# Side chains at the interface of a minibinder and a DUF4262 protein

The target was a DUF4262 domain-containing protein from Actinomycetes. Its binding site spanned the edge of a β-strand and the surrounding helices and loops, where hydrophobic patches lay among charged residues.

Target sequence: MDLRTVEQVKEHGWSVVVVPADEEGPGFAYTIGLWHTHAVPELAVFGLGVQTMHVLLNSLGHRAAAGAALEGGRECHGIIEDRPVVLKPADLRWYWEFFGRAISFYRRPPFPVLQAVWPDAAGRFLWQPGVSEQYQQSQPQLWMKPAEHPPGVWTALATG

Starting minibinder, 75 residues: MFSKELIKAVAKAWDMSEEEAEEELVLLEKARKTGKSKIRPNKGIVYSPGEVKARLLTKEEWERAVANGPDDDLQ

Modelled complex:
């Protein structure tokens, strides 16, 4: 059971869940409690090393907890030197795939989730021309419905 | 059936009509019941907000993180 999550949200207002990369796919991380405690969306990040994702979420989560506005399409600066992070809303259909501990905590959707989309080394994003296939595949596009998402490491059918 | 309160919350969270929200909830329930999504309710390790300090990632750290992907070691 998620007693650890409940304790962290009760004591600190929110918590971070880190899922390392495994045979089913690259790793990801997300918050639980920002919505409950602060009425701001939860945050999720994908496809990086565990420590990098943890640092990114702590930086964004502390800002959100302190009252920073979190909206889809918003650029967040000061997380990565000279590079923004872009927040994109996650479609509810992905929640059972990635956010199981949050579902257990809230008992049911919806709790809003924003995906923190990170740029490539040159500062370009998934939707811009010229990005490498490796970078483009490094993150899911959770603002798309799963049925519309390209097959790959982030879809249940492709990873099977 | 879904409660009116849940439908209203979904509609607000995703900026859609209550009718659209109810339709989305029906689709999600069907996807869950058919087993087409993987549910990972206990996957991952839960940390407190203070266990890793918030900090700026340097340009060099970021270039390495992107190049190495999941294998990167920030420390």
């Amino acid at each position: 059971m998620d007693l650890r999550t409940v304790e962290q949200v009760k004591e600190h207002g929110w918590s971070v869940v880190v899922v390392p990369a495994d045979e089913e796919g690259p790793g990801f991380a997300y918050t639980i409690g920002l919505w409950h405690t602060h009425a701001v969306p939860e945050l999720a990040v994908f496809g990086l090393g565990v420590q990098t994702m943890h640092v990114l979420l702590n930086s964004l989560g502390h800002r959100a907890a302190a009252g920073a506005a979190l909206e889809g399409g918003r650029e967040c600066h000061g997380i990565i030197e000279d590079r923004p992070v872009v927040l994109k809303p996650a479609d509810l259909r992905w929640y059972w795939e990635f956010f199981g501990r949050a579902i257990s905590f809230y008992r049911r959707p919806p709790f809003p989730v924003l995906q923190a989309v990170w740029p490539d080394a040159a500062g370009r994003f998934l939707w811009q021309p010229g990005v490498s296939e490796q970078y483009q595949q490094s993150q899911p596009q959770l603002w798309m419905k799963p049925a519309e998402h390209p097959p790959g490491v982030w879809t249940a059918l492709a990873t099977g | 059936m879904f409660s009116k309160e849940l439908i209203k919350a979904v509609a607000k969270a995703w900026d859609m009509s209550e009718e659209e929200a109810e339709e989305e909830l029906v689709l999600l329930e069907k996807a869950r019941k058919t087993g087409k999504s993987k549910i990972r309710p206990n996957k991952g390790i839960v940390y407190s907000p203070g266990e890793v300090k918030a900090r700026l990632l340097t340009k060099e750290e970021w270039e390495r993180a992107v190049a190495n992907g999941p294998d990167d070691d920030l420390q």

The binder's first two helices lay against target Leu92, Trp96 and Pro110. Its short strand paired with target Val16 and Val18, and a long loop led to its third helix, beside target Trp118.

All structures and binding effects here were computed, and none was tested experimentally. Each variant was made from the best design so far and compared with it, and its swaps were carried forward only if predicted binding improved.

## The central strand and its surroundings

L6F+K43I retained the predicted affinity of the starting design. In binder helix 1, Phe6 rested on target Pro110 as leucine had. In the loop before the strand, Ile43 gave up lysine's salt bridges to target Asp22 and Glu24, but kept its contact with Val19 and its backbone hydrogen bond to Arg101. The bridges seemed dispensable, unless the two swaps offset each other.

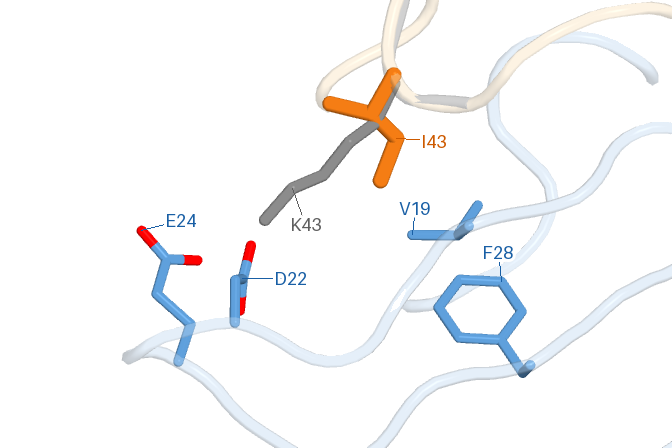
K43I, with the old side chain in gray, the new one in orange, and target Val19, Asp22, Glu24 and Phe28 in blue. Dashes in these pictures mark polar contacts in a single prediction; only those that persist from model to model count as bonds in the text.

Modeled affinity following V46F was maintained. On the binder's strand, valine had touched target Arg4 and Arg101, and the larger ring also reached Asp2 and Val17. Backbone hydrogen bonds from binder positions 44 and 46 disappeared, however, perhaps canceling the added packing.

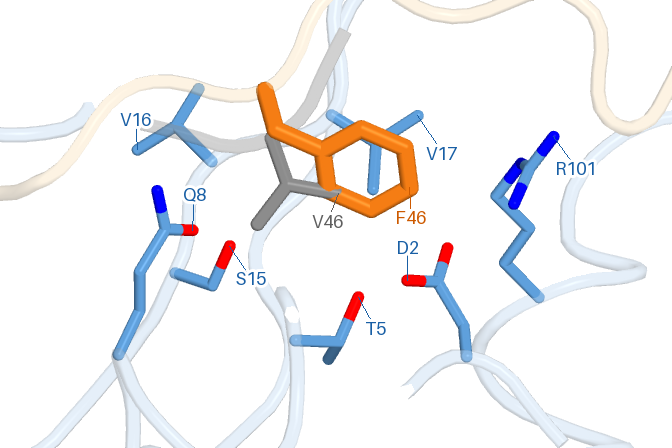
V46F among target Asp2, Thr5, Gln8, Val17 and Arg101.

## The long loop and third helix

The K53R variant was predicted to bind about as well as the start. Both lysine and arginine only grazed target Val55 and Asn58, so this loop swap preserved a positive charge at a position with little part in the interface.

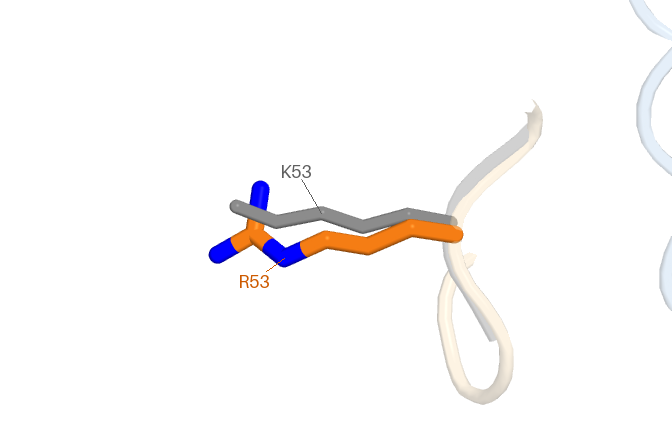
K53R, with no target residue near enough to be drawn.

Relative to the best design so far, T58M did not alter the computed association. Just before binder helix 3, methionine lay against target Glu81, which threonine had scarcely reached. A nonpolar chain probably had little to gain beside a charged residue.

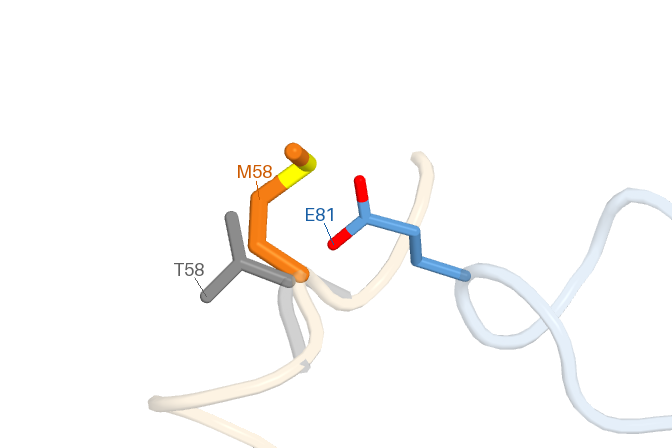
T58M beside target Glu81.

With L57M+A65P, predicted affinity diminished sharply. Binder Leu57 had nestled against target Val55, Leu56 and Ile80 while its backbone bonded to Ile79 and Glu81. Binder Ala65, in helix 3, had made little contact. The variant could not be placed reliably on the target, so no new contacts explained the loss. Proline may have disrupted the helix, or methionine may have fitted the hydrophobic patch less well.

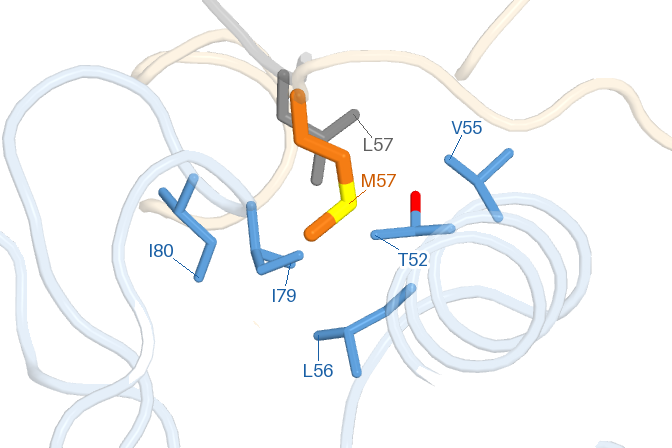
L57M with target Thr52, Val55, Leu56, Ile79 and Ile80.

## Around target Trp96 and Arg101

Predicted affinity after I39V was maintained. Isoleucine in this binder loop had leaned on target Trp96. The shorter valine kept that contact, touched Glu97 and formed a backbone hydrogen bond with Trp96, but these additions brought no evident benefit.

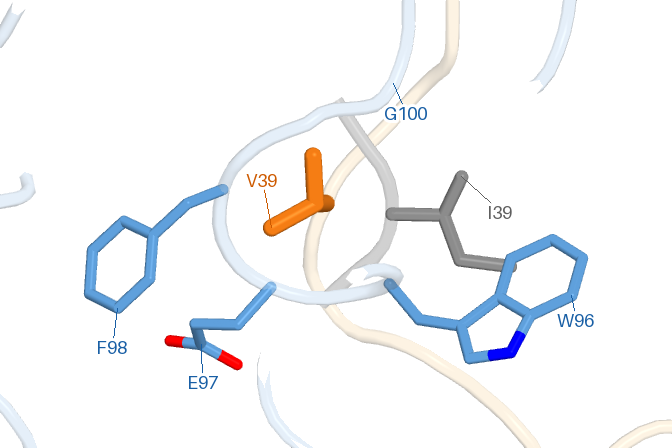
I39V near target Trp96, Glu97, Phe98 and Gly100.

The N42D variant was also expected to bind about the same. Binder Asn42 had hydrogen-bonded through its backbone to target Arg101, whereas aspartate formed a salt bridge with it. One polar interaction replaced another, and the cost of stripping water from the charges may have absorbed any gain.

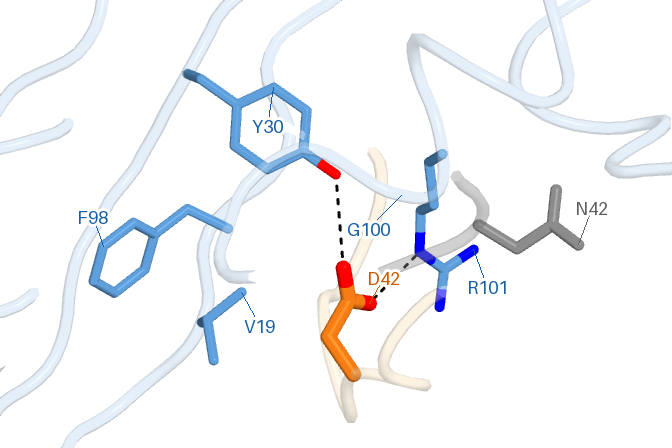
N42D, with the old binder laid onto the new pose, near target Val19, Tyr30, Phe98 and Arg101.

Relative to the start, I39S+G44S strengthened the predicted association, and both swaps were carried forward. Binder Ser39 traded isoleucine's contact with target Trp96 for backbone and side-chain hydrogen bonds to Glu97 and packing against Phe98. Binder Ser44 kept glycine's backbone bond to target Arg101 and added a side-chain hydrogen bond and packing there. Small hydroxyl groups plausibly suited these charged partners, although neither swap was tested alone.

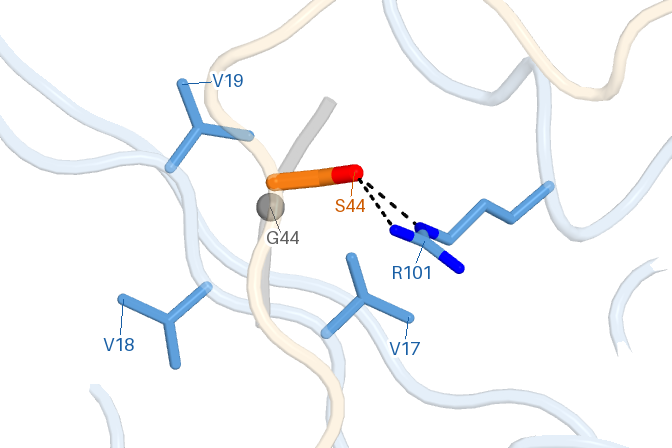
G44S beside target Val17, Val18, Val19 and Arg101.

With A31G, predicted affinity improved over the best design so far, and the swap was kept. In binder helix 2, alanine had pressed against target Ile103, whereas glycine only skimmed that surface. Nearby, binder Leu28 gained contact with target Tyr95, and binder Trp14 with target Asp91. Glycine usually destabilizes a helix, but removing the methyl group may have let this one settle more favorably.

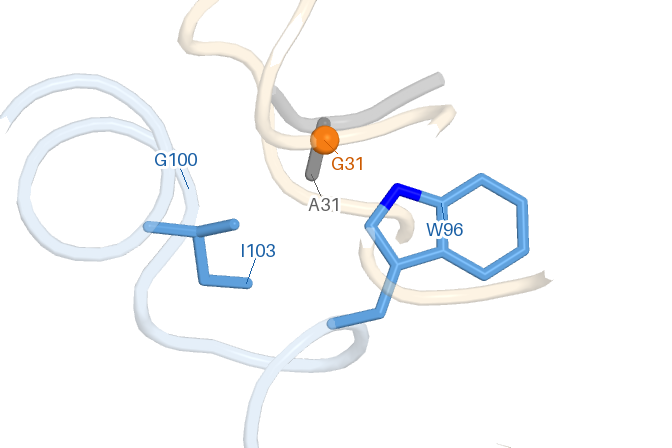
A31G facing target Trp96, Gly100 and Ile103.

Modeled affinity increased again following S39F, which was carried forward. Phenylalanine lost serine's side-chain hydrogen bond but preserved the backbone pairing with target Glu97, and it packed among target Phe28, Glu97, Phe98 and Trp154. The ring probably filled an aromatic pocket that isoleucine, valine and serine had been too small to occupy fully.

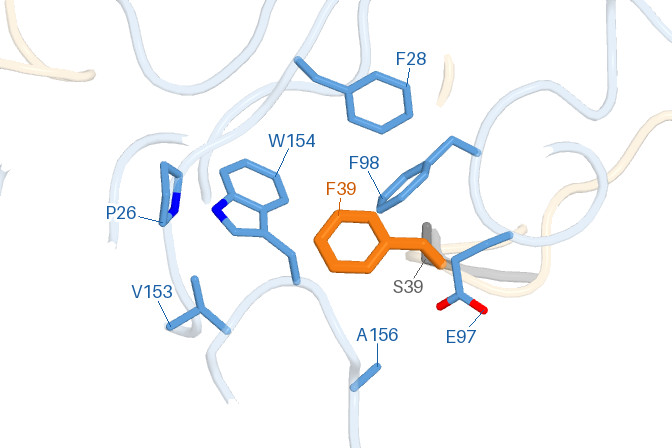
S39F among target Pro26, Phe28, Glu97, Phe98 and Trp154.

The K38Y variant was predicted to bind far worse. Binder Lys38, in the same loop, had formed a salt bridge with target Glu97. Tyrosine kept the contacts with target Trp96 and added packing and a hydrogen bond at Leu157, but could not pair charges. Binder Trp14 and Lys36 also lost hydrogen bonds to the target. The salt bridge and these other losses apparently outweighed the new contacts.

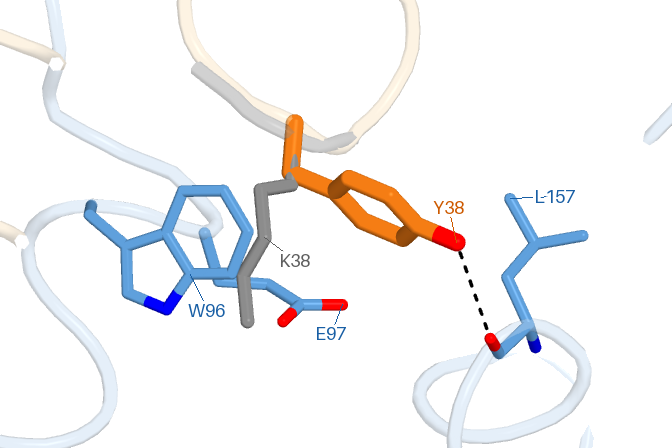
K38Y beside target Trp96, Glu97 and Leu157.

## The second helix at target Leu92 and Arg93

Relative to the best design so far, E24D greatly weakened the computed association. Binder Glu24 had lain against both target Leu92 and Arg93, while aspartate, one methylene shorter, reached only Arg93. Binder Trp14 also lost its hold on target Ala90 and Phe111, as it had with K38Y. Since the charge was unchanged, shorter reach or aspartate's poorer helix propensity was the likelier cause.

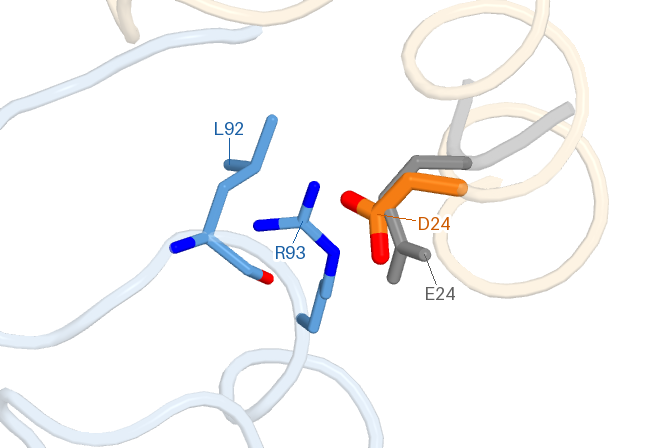
E24D facing target Leu92 and Arg93.

## Around target Val55, Glu81 and Trp118

With R55G, predicted affinity diminished. This binder loop position bonded to target Ser59 through its backbone both before and after, so the local contacts did not explain the decline. Glycine may have made the loop more flexible and thus more costly to order on binding.

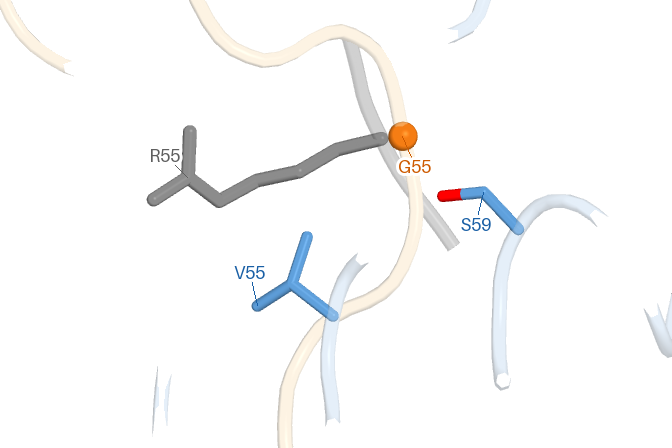
R55G near target Val55 and Ser59.

Computed affinity following K59R was maintained. At the start of binder helix 3, arginine kept the backbone bond to target Glu81 and gained a salt bridge with Asp82. It also approached the positive target Arg83, so attraction and repulsion may have balanced.

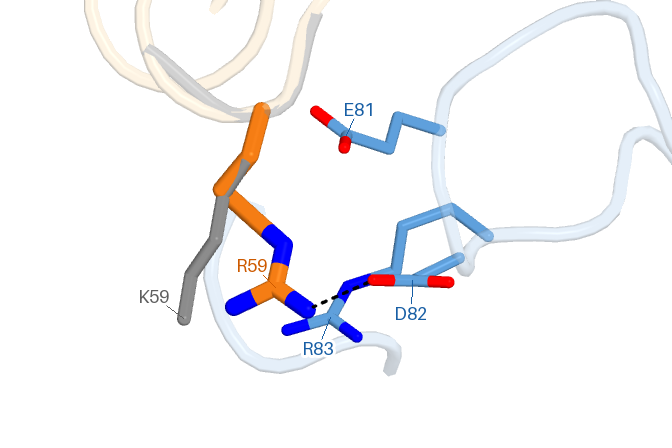
K59R beside target Glu81, Asp82 and Arg83.

The V52L variant was expected to bind about the same. Like valine, leucine in this binder loop rested on target His54 and Val55, with a backbone bond to Asn58. Its extra length reached target Gln51, suggesting that there was room for a larger side chain but little reward for one.

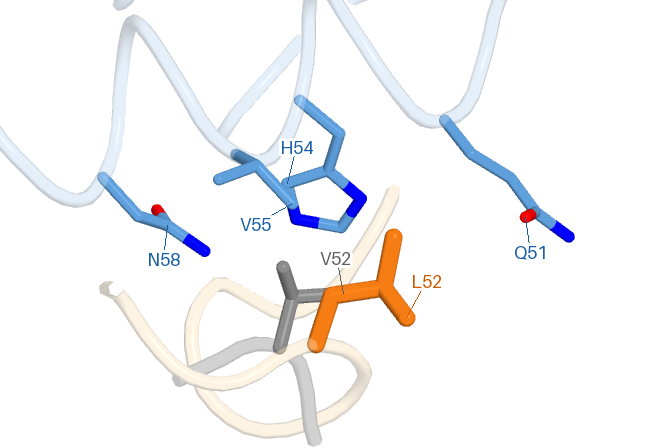
V52L with target Gln51, His54, Val55 and Asn58.

Relative to the best design so far, V52A+W62L weakened the predicted association. Binder Ala52 kept the same partners as valine. In binder helix 3, Leu62 still touched target Leu48, Ile80 and Trp118, but lost tryptophan's packing and hydrogen bond at Pro119, and binder Val66 parted from target Asp120. Removal of the broad indole ring was a plausible cause, though the smaller residue at position 52 could have contributed.

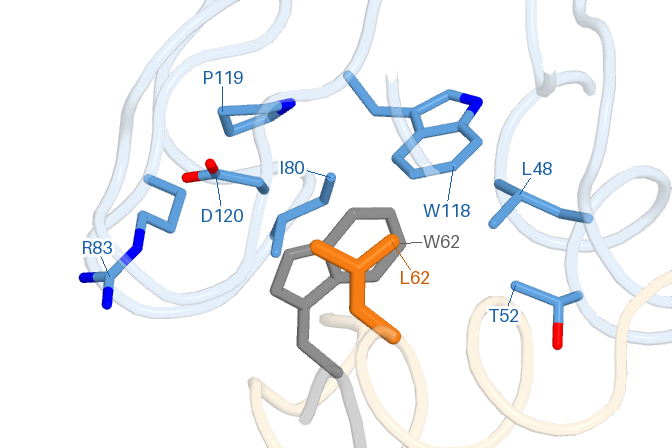
W62L among target Leu48, Ile80, Trp118, Pro119 and Asp120.

## The first helix and the target's proline-rich loop

With W14Y, predicted affinity improved, and the swap was kept. Binder Trp14 had bonded to the backbone of target Ala90 and touched Asp91, Leu92, Pro110 and Phe111. Tyrosine instead sat among target Leu92, Tyr95, Pro109 and Pro110, with hydrogen bonds to Tyr95 and the Phe111 backbone. Binder Val10 and Leu25 also gained contact with target Pro109. The smaller ring may have fitted more snugly, with a hydroxyl able both to donate and to accept a hydrogen bond.

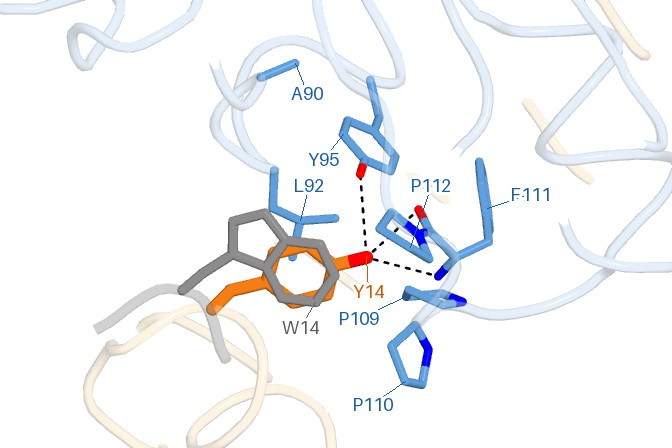
W14Y among target Ala90, Leu92, Tyr95, Pro109, Pro110 and Phe111.

## The interface as a whole

The best design overall carried W14Y+A31G+I39F+G44S relative to the start. It was predicted to bind far better than the starting design, and its interface was modeled with confidence.

Final sequence: MFSKELIKAVAKAYDMSEEEAEEELVLLEKGRKTGKSKFRPNKSIVYSPGEVKARLLTKEEWERAVANGPDDDLQ

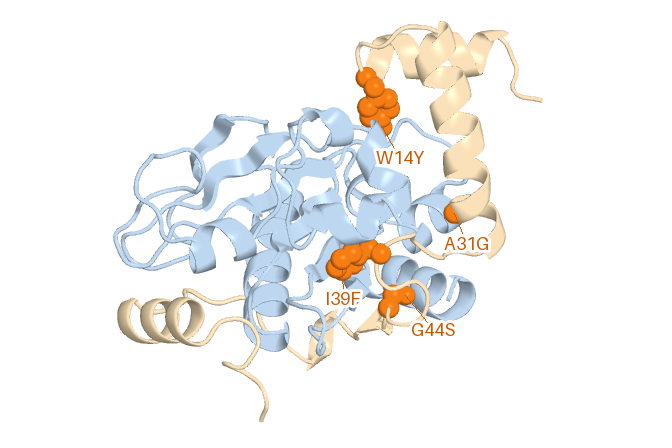
The final complex, with the target in pale blue, the binder in pale orange, and side chains that differ from the start as orange spheres.

The predictions favored a binder that kept its original framework: Ile45 and Tyr47 paired with the target's strand, Leu28 against target Leu92 and Trp96, and Leu57 and Trp62 on the hydrophobic surface around target Ile80. Onto this they favored adding phenylalanine at binder position 39 for the target's aromatic pocket, tyrosine at 14 for packing and hydrogen bonding near target Tyr95, and glycine at 31 opposite target Ile103. A small hydroxyl side chain at binder position 44 appeared to suit target Arg101, though it was introduced only as part of a pair.

The predictions also favored keeping binder Lys38 positive beside target Glu97, and binder Glu24 long enough to reach target Leu92. They disfavored tyrosine at binder position 38, aspartate at 24 and glycine at 55, as well as the pairs L57M+A65P and V52A+W62L. Larger side chains at binder positions 46, 52 and 58, and new salt bridges from 42 and 59, added contacts without improving predicted binding.